# Designing a nanobody against an AlpA family regulator

Our target is an AlpA family transcriptional regulator from Actinomycetota: MAPQVELDDLLDAEQVAEVLGLSSRGAVSVYRRRYSDFPAPVLERSSGRCQLWARADVVAWGRSRQR

Our starting nanobody, numbered sequentially rather than by an antibody scheme: QVQLVESGGGLVQAGGSLRLSCAVSGRISDIVLLGWFRQAPGKEREFVATILVDNSITLYADSVKGRFTISRDTAKNMVFLQMNSLKIEDTALYYCAVKAEGDSIRPGKVSSYDYWGQGTQVTVSS

Every structure and binding effect here is computed, a prediction model's judgment of the interface, and none is measured.

## The CDR2 edge and the CDR3 loop

We begin with Leu59→Ala/Ala100→Gly. The nanobody's Leu59 rests against the target's Val5, Leu7 and Leu10, while its Ala100 has no consistent partner. Predicted binding is stronger, so this becomes our template, the best design so far. Ala59 gives up Leu10, Gly100 grazes target Cys50, and binder Asp103 gains a salt bridge to target Arg25. We can't credit either mutation alone.

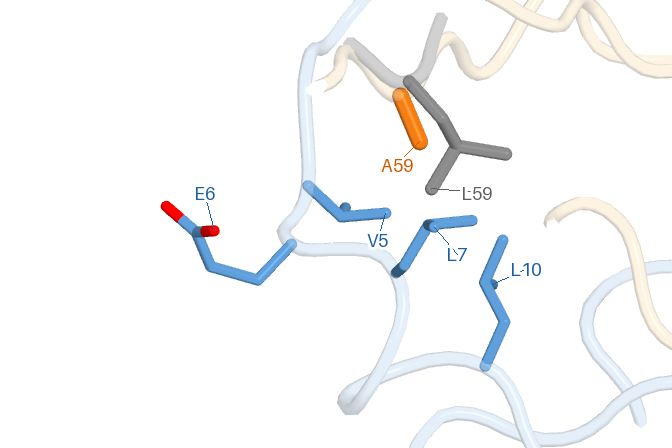
Leu59→Ala beside target Val5, Leu7 and Leu10, with the old side chain gray, the new one orange and the target blue. Each close-up shows one of several predicted models, with close polar atoms joined by dashes; only those that persist from model to model count as bonds in the text.

Next comes Asp103→Glu, at the aspartate paired with target Arg25. This is expected to enhance affinity, and it joins the template. Glutamate forms salt bridges with both Arg25 and Arg49 of the target, and its backbone hydrogen-bonds to Arg25. Engaging both arginines is probably the advantage.

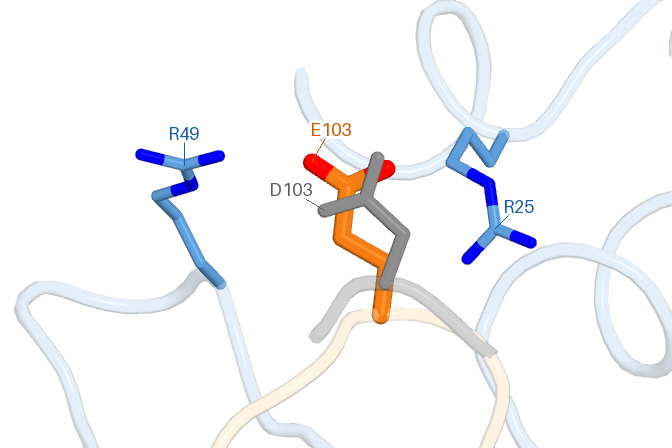
Asp103→Glu with target Arg25 and Arg49.

Round three tries Ile105→Phe. The isoleucine lies against target Cys50, Gln51 and Leu52, its backbone hydrogen-bonded to Asp12. Predicted binding is weaker. The ring adds target Leu43, but the backbone bond disappears, suggesting that extra bulk unseats the loop.

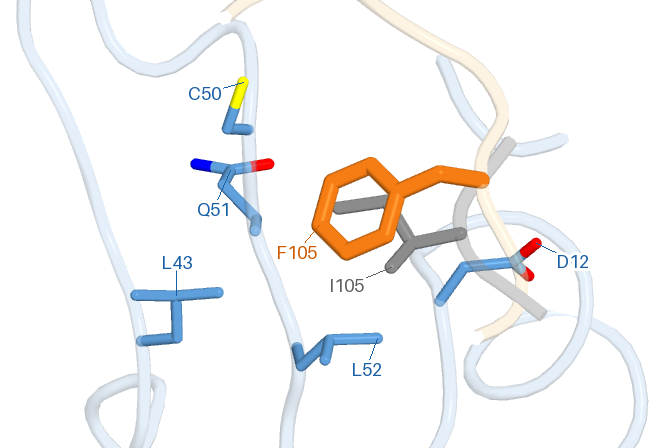
Ile105→Phe among target Asp12, Leu43, Cys50 and Leu52.

Now take Gly102→Met, where the glycine only skims target Arg49 and Cys50. By the model, this design is far less likely to bind. Methionine merely brushes Cys50, and binder Glu103 no longer lies against target Arg25. The loop may need glycine's small size or backbone freedom.

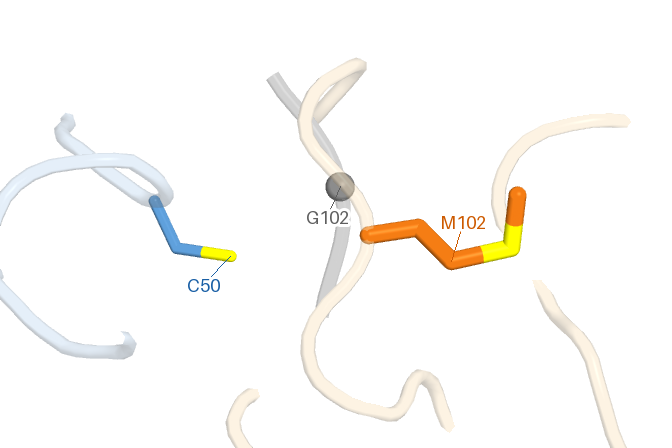
Gly102→Met near target Cys50.

Round five combines Thr58→Ala/Glu103→Tyr. Thr58 pairs its backbone with target Pro3 and Val5 and offers its hydroxyl to Pro3; Glu103 bridges the target arginines. Predicted binding is essentially unchanged, and the template stays. Ala58 preserves the backbone pairing, and Tyr103 leans on both arginines, so neither the hydroxyl nor the charge looks essential.

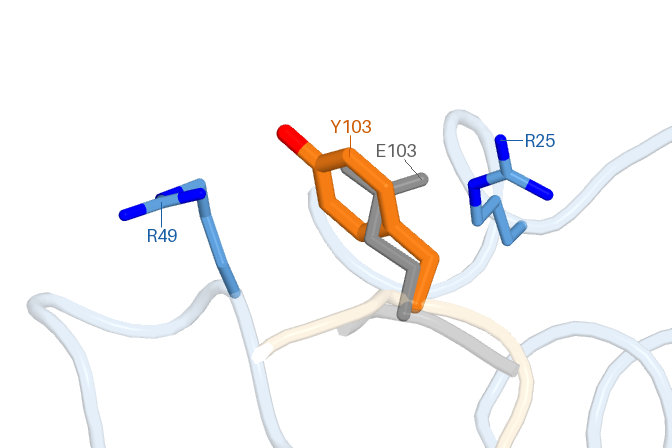
Glu103→Tyr with target Arg25 and Arg49.

What about Ser56→Asp/Glu103→Asp? The serine lightly touches target Ala2, Pro3 and Val42, while the glutamate spans target Arg25 and Arg49. The pair is expected to hurt. Asp56 remains peripheral, and Asp103 bridges only Arg49. That fits our idea about engaging both arginines, although Asp56 may share the blame.

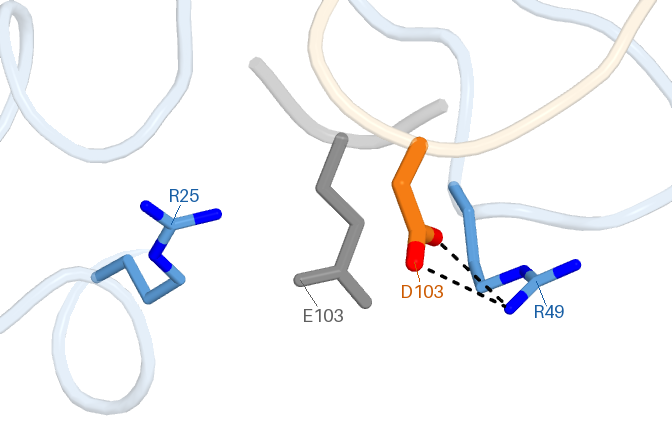
Glu103→Asp with target Arg25 and Arg49.

## The target's N-terminal stretch and acidic patch

Round seven is Ile57→Trp, at an isoleucine nestled among target Val5, Leu10 and Val42. Predicted binding is much weaker. Tryptophan keeps Val5 and Leu10 but loses Val42. This hydrophobic patch seems to suit a compact, branched side chain better than a broad ring.

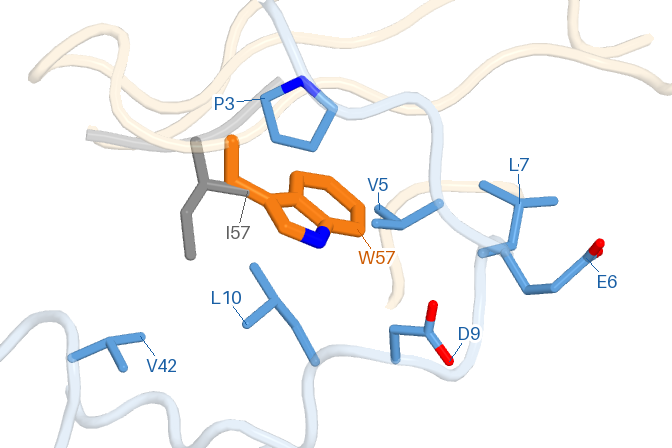
Ile57→Trp among target Val5, Leu10 and Val42.

Then we have Ser56→Ala/Arg106→Tyr. Ser56 sits at the margin, while Arg106 forms salt bridges with target Asp12 and Glu14 and rests on Gln15. These mutations are expected to reduce affinity sharply. Ala56 makes little contact, and Tyr106 turns to target Leu7 and Asp8. Leaving the acidic patch without its positive partner is a plausible cause, though it isn't tested alone.

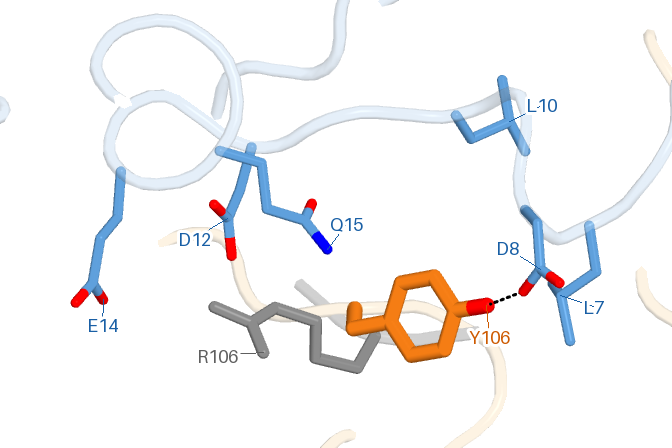
Arg106→Tyr with target Leu7, Asp8, Asp12, Glu14 and Gln15.

In round nine, Ser56→Gly removes the side chain near target Ala2, Pro3 and Val42. The model finds this more likely to bind, and we carry it forward. Glycine itself hardly meets the target, but binder Asp54 gains a salt bridge to target Arg45 and contact with Leu43. The backbone of binder Ile31 also bonds to Arg45. Perhaps a more flexible CDR2 lets its neighbors settle.

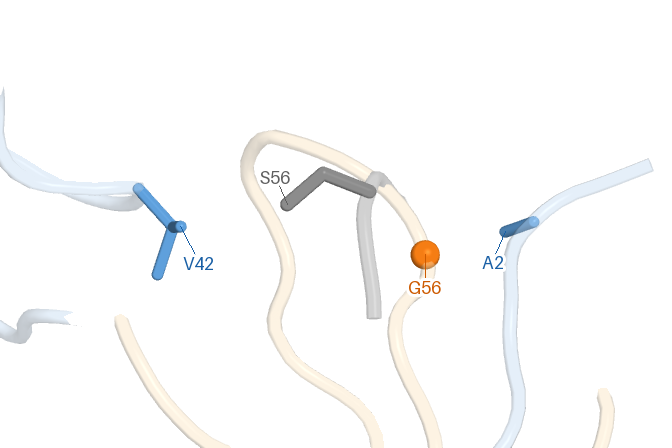
Ser56→Gly near target Ala2 and Val42.

## Around the target's Cys50

Round ten brings Val32→Ala/Ile105→Val. Val32 touches target Arg45 and Cys50; Ile105 covers target Cys50 through Leu52 and bonds to Asp12. Predicted binding falls steeply. Ala32 trades Cys50 for target Leu43, while Val105 loses Gln51 and the backbone bond. Trimming both probably leaves this surface poorly filled, but we can't divide the cost between them.

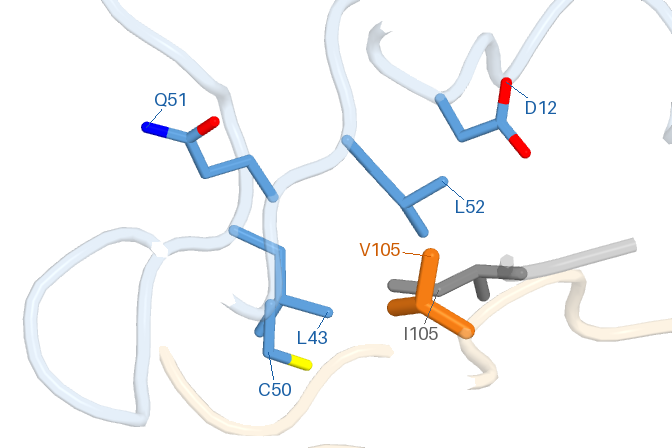
Ile105→Val among target Asp12, Cys50, Gln51 and Leu52.

With Gly102→Leu, we revisit the glycine beside target Arg49 and Cys50. This is expected to hurt badly. Leucine only grazes Arg49, binder Glu101 leaves Cys50, and binder Glu103 loses its backbone bond to target Arg25. Like methionine, it appears to disturb the loop while offering little in return.

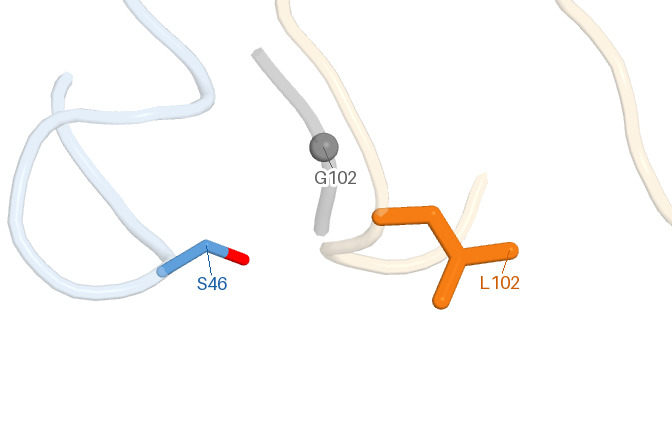
Gly102→Leu near target Ser46, with the old binder overlaid on the new pose.

Next, Val32→Glu puts an acid where valine meets target Arg45 and Cys50. The design is far less likely to bind, by the model. Glu32 keeps both contacts and adds hydrogen bonds to target Ser46, but binder Glu101 loses Cys50 and its Arg45 salt bridge. The acids may compete, and burying a charge may cost more than the new bonds repay.

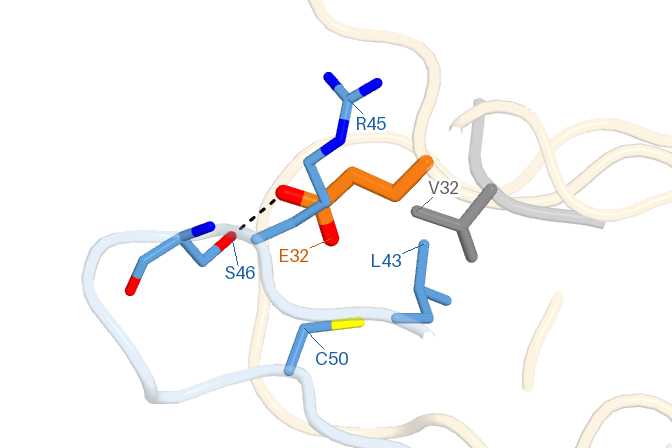
Val32→Glu among target Arg45, Ser46 and Cys50.

## The target's arginines and their neighbors

Round thirteen tests Glu103→Val. In the current template, the glutamate touches target Arg25 and Arg49, with a salt bridge to Arg25. Expected affinity holds about level, and we keep glutamate. Valine contacts both arginines despite being short and neutral. What seems to count, then, is touching both, which aspartate fails to do.

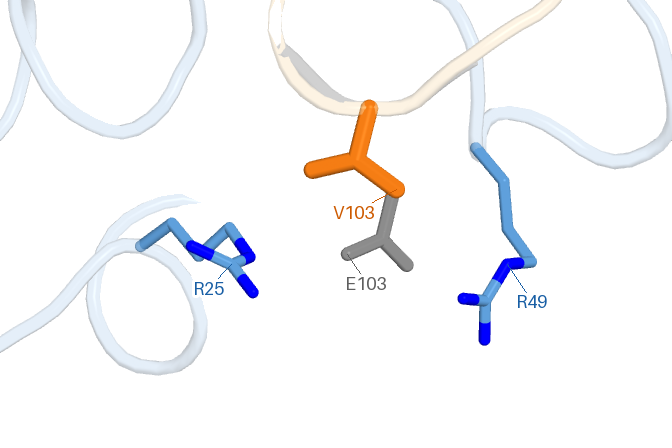
Glu103→Val with target Arg25 and Arg49.

Now consider Asp54→Phe/Ile57→Leu. Asp54 touches target Leu43 and pairs with Arg45; Ile57 sits against target Pro3, Val5 and Val42. Predicted binding is far weaker. Phe54 retains Leu43 but abandons Arg45, whereas Leu57 keeps the same partners. The missing salt bridge is the obvious suspect, though leucine's different shape could matter too.

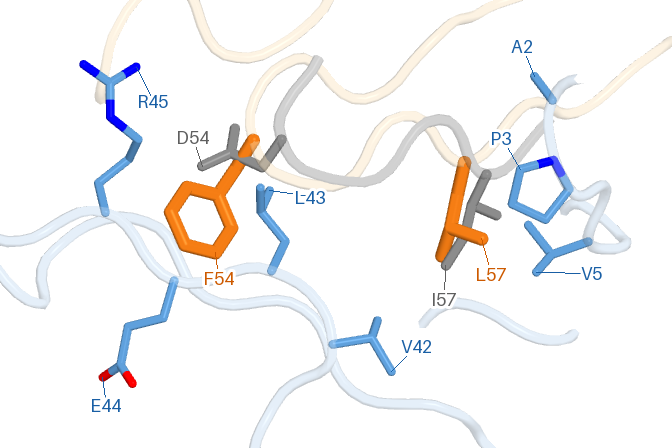
Asp54→Phe/Ile57→Leu with target Val5, Val42, Leu43 and Arg45.

In CDR1, we try Asp30→Gln/Ile31→Trp. Asp30 brushes target Arg45, and Ile31 bonds to it through the backbone. The pair is expected to help, and both enter the template. The new residues make those same contacts, while target Leu43 now meets binder Val32 instead of Asp54. The contacts don't really explain this gain.

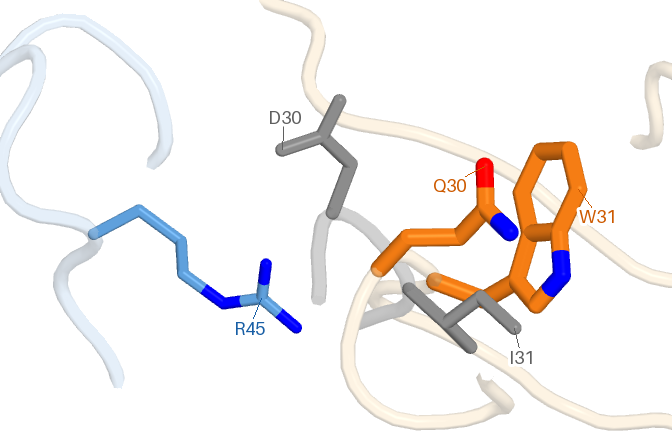
Asp30→Gln/Ile31→Trp beside target Arg45.

## Around the target's Asp12

Round sixteen is Gly56→Val/Arg106→Glu. The glycine skims target Pro3, and the arginine pairs with target Asp12 while touching Gln15. A large loss of affinity is predicted. Val56 stays marginal, and Glu106 has only a faint contact with Gln15. Repulsion from the acidic patch is a likely reason, possibly compounded by losing glycine's flexibility.

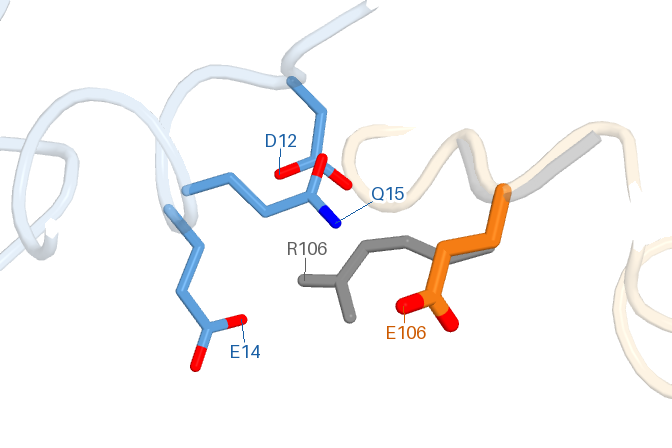
Arg106→Glu with target Asp12, Glu14 and Gln15.

Ile105→Thr places a polar group where isoleucine covers target Cys50 and Leu52 and bonds to Asp12. This is expected to reduce affinity. Threonine keeps Cys50 and Leu52 and hydrogen-bonds to the backbone of target Gln51, but the Asp12 bond is gone. Every replacement tried here loses that bond, so isoleucine's shape may hold the backbone in place.

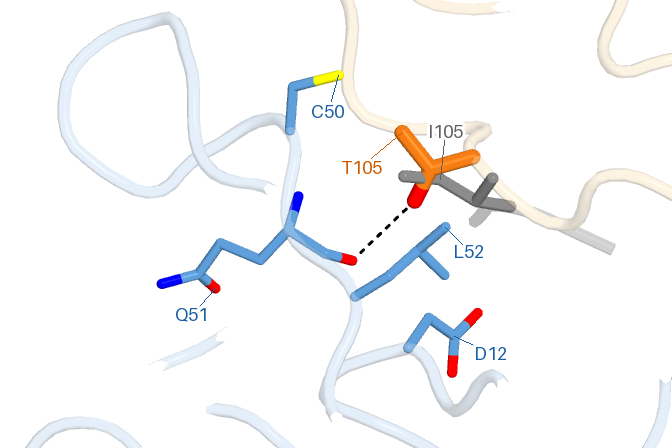
Ile105→Thr among target Asp12, Cys50, Gln51 and Leu52.

## The whole interface

Our best design carries Asp30→Gln/Ile31→Trp/Ser56→Gly/Leu59→Ala/Ala100→Gly/Asp103→Glu. Its predicted binding is much stronger than the starting nanobody's, and the model is confident in its interface.

Here is its sequence: QVQLVESGGGLVQAGGSLRLSCAVSGRISQWVLLGWFRQAPGKEREFVATILVDNGITAYADSVKGRFTISRDTAKNMVFLQMNSLKIEDTALYYCAVKGEGESIRPGKVSSYDYWGQGTQVTVSS

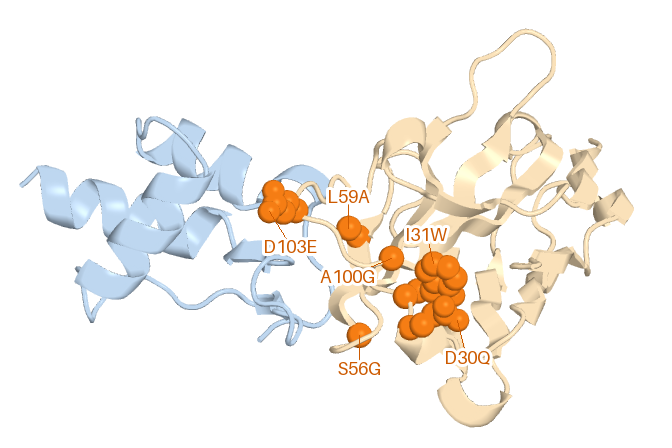
The final complex, with the target pale blue, the binder pale orange and side chains that differ from the start as orange spheres.

So what does this target want? Along its N-terminal stretch, the predictions favor backbone pairing through binder position 58, with isoleucine at 57 against target Val5 and Val42 and glycine at 56. Around target Arg45 and Cys50, they favor a small hydrophobic valine at binder position 32, alongside the acids Asp54 and Glu101 and backbone bonds from CDR1.

In the binder's CDR3, they favor glycine at 102 and a side chain at 103 that touches both target Arg25 and Arg49, charged or not. Isoleucine suits binder position 105, and arginine at 106 complements target Asp12, although the evidence for binder Arg106 and Asp54 comes from paired mutations.

The predictions steer us away from bulk at binder position 102, large rings at 57 or 105, and an acid at 32 or, probably, 106. They also discourage gaining a new contact at the cost of the bonds that appear to seat these loops.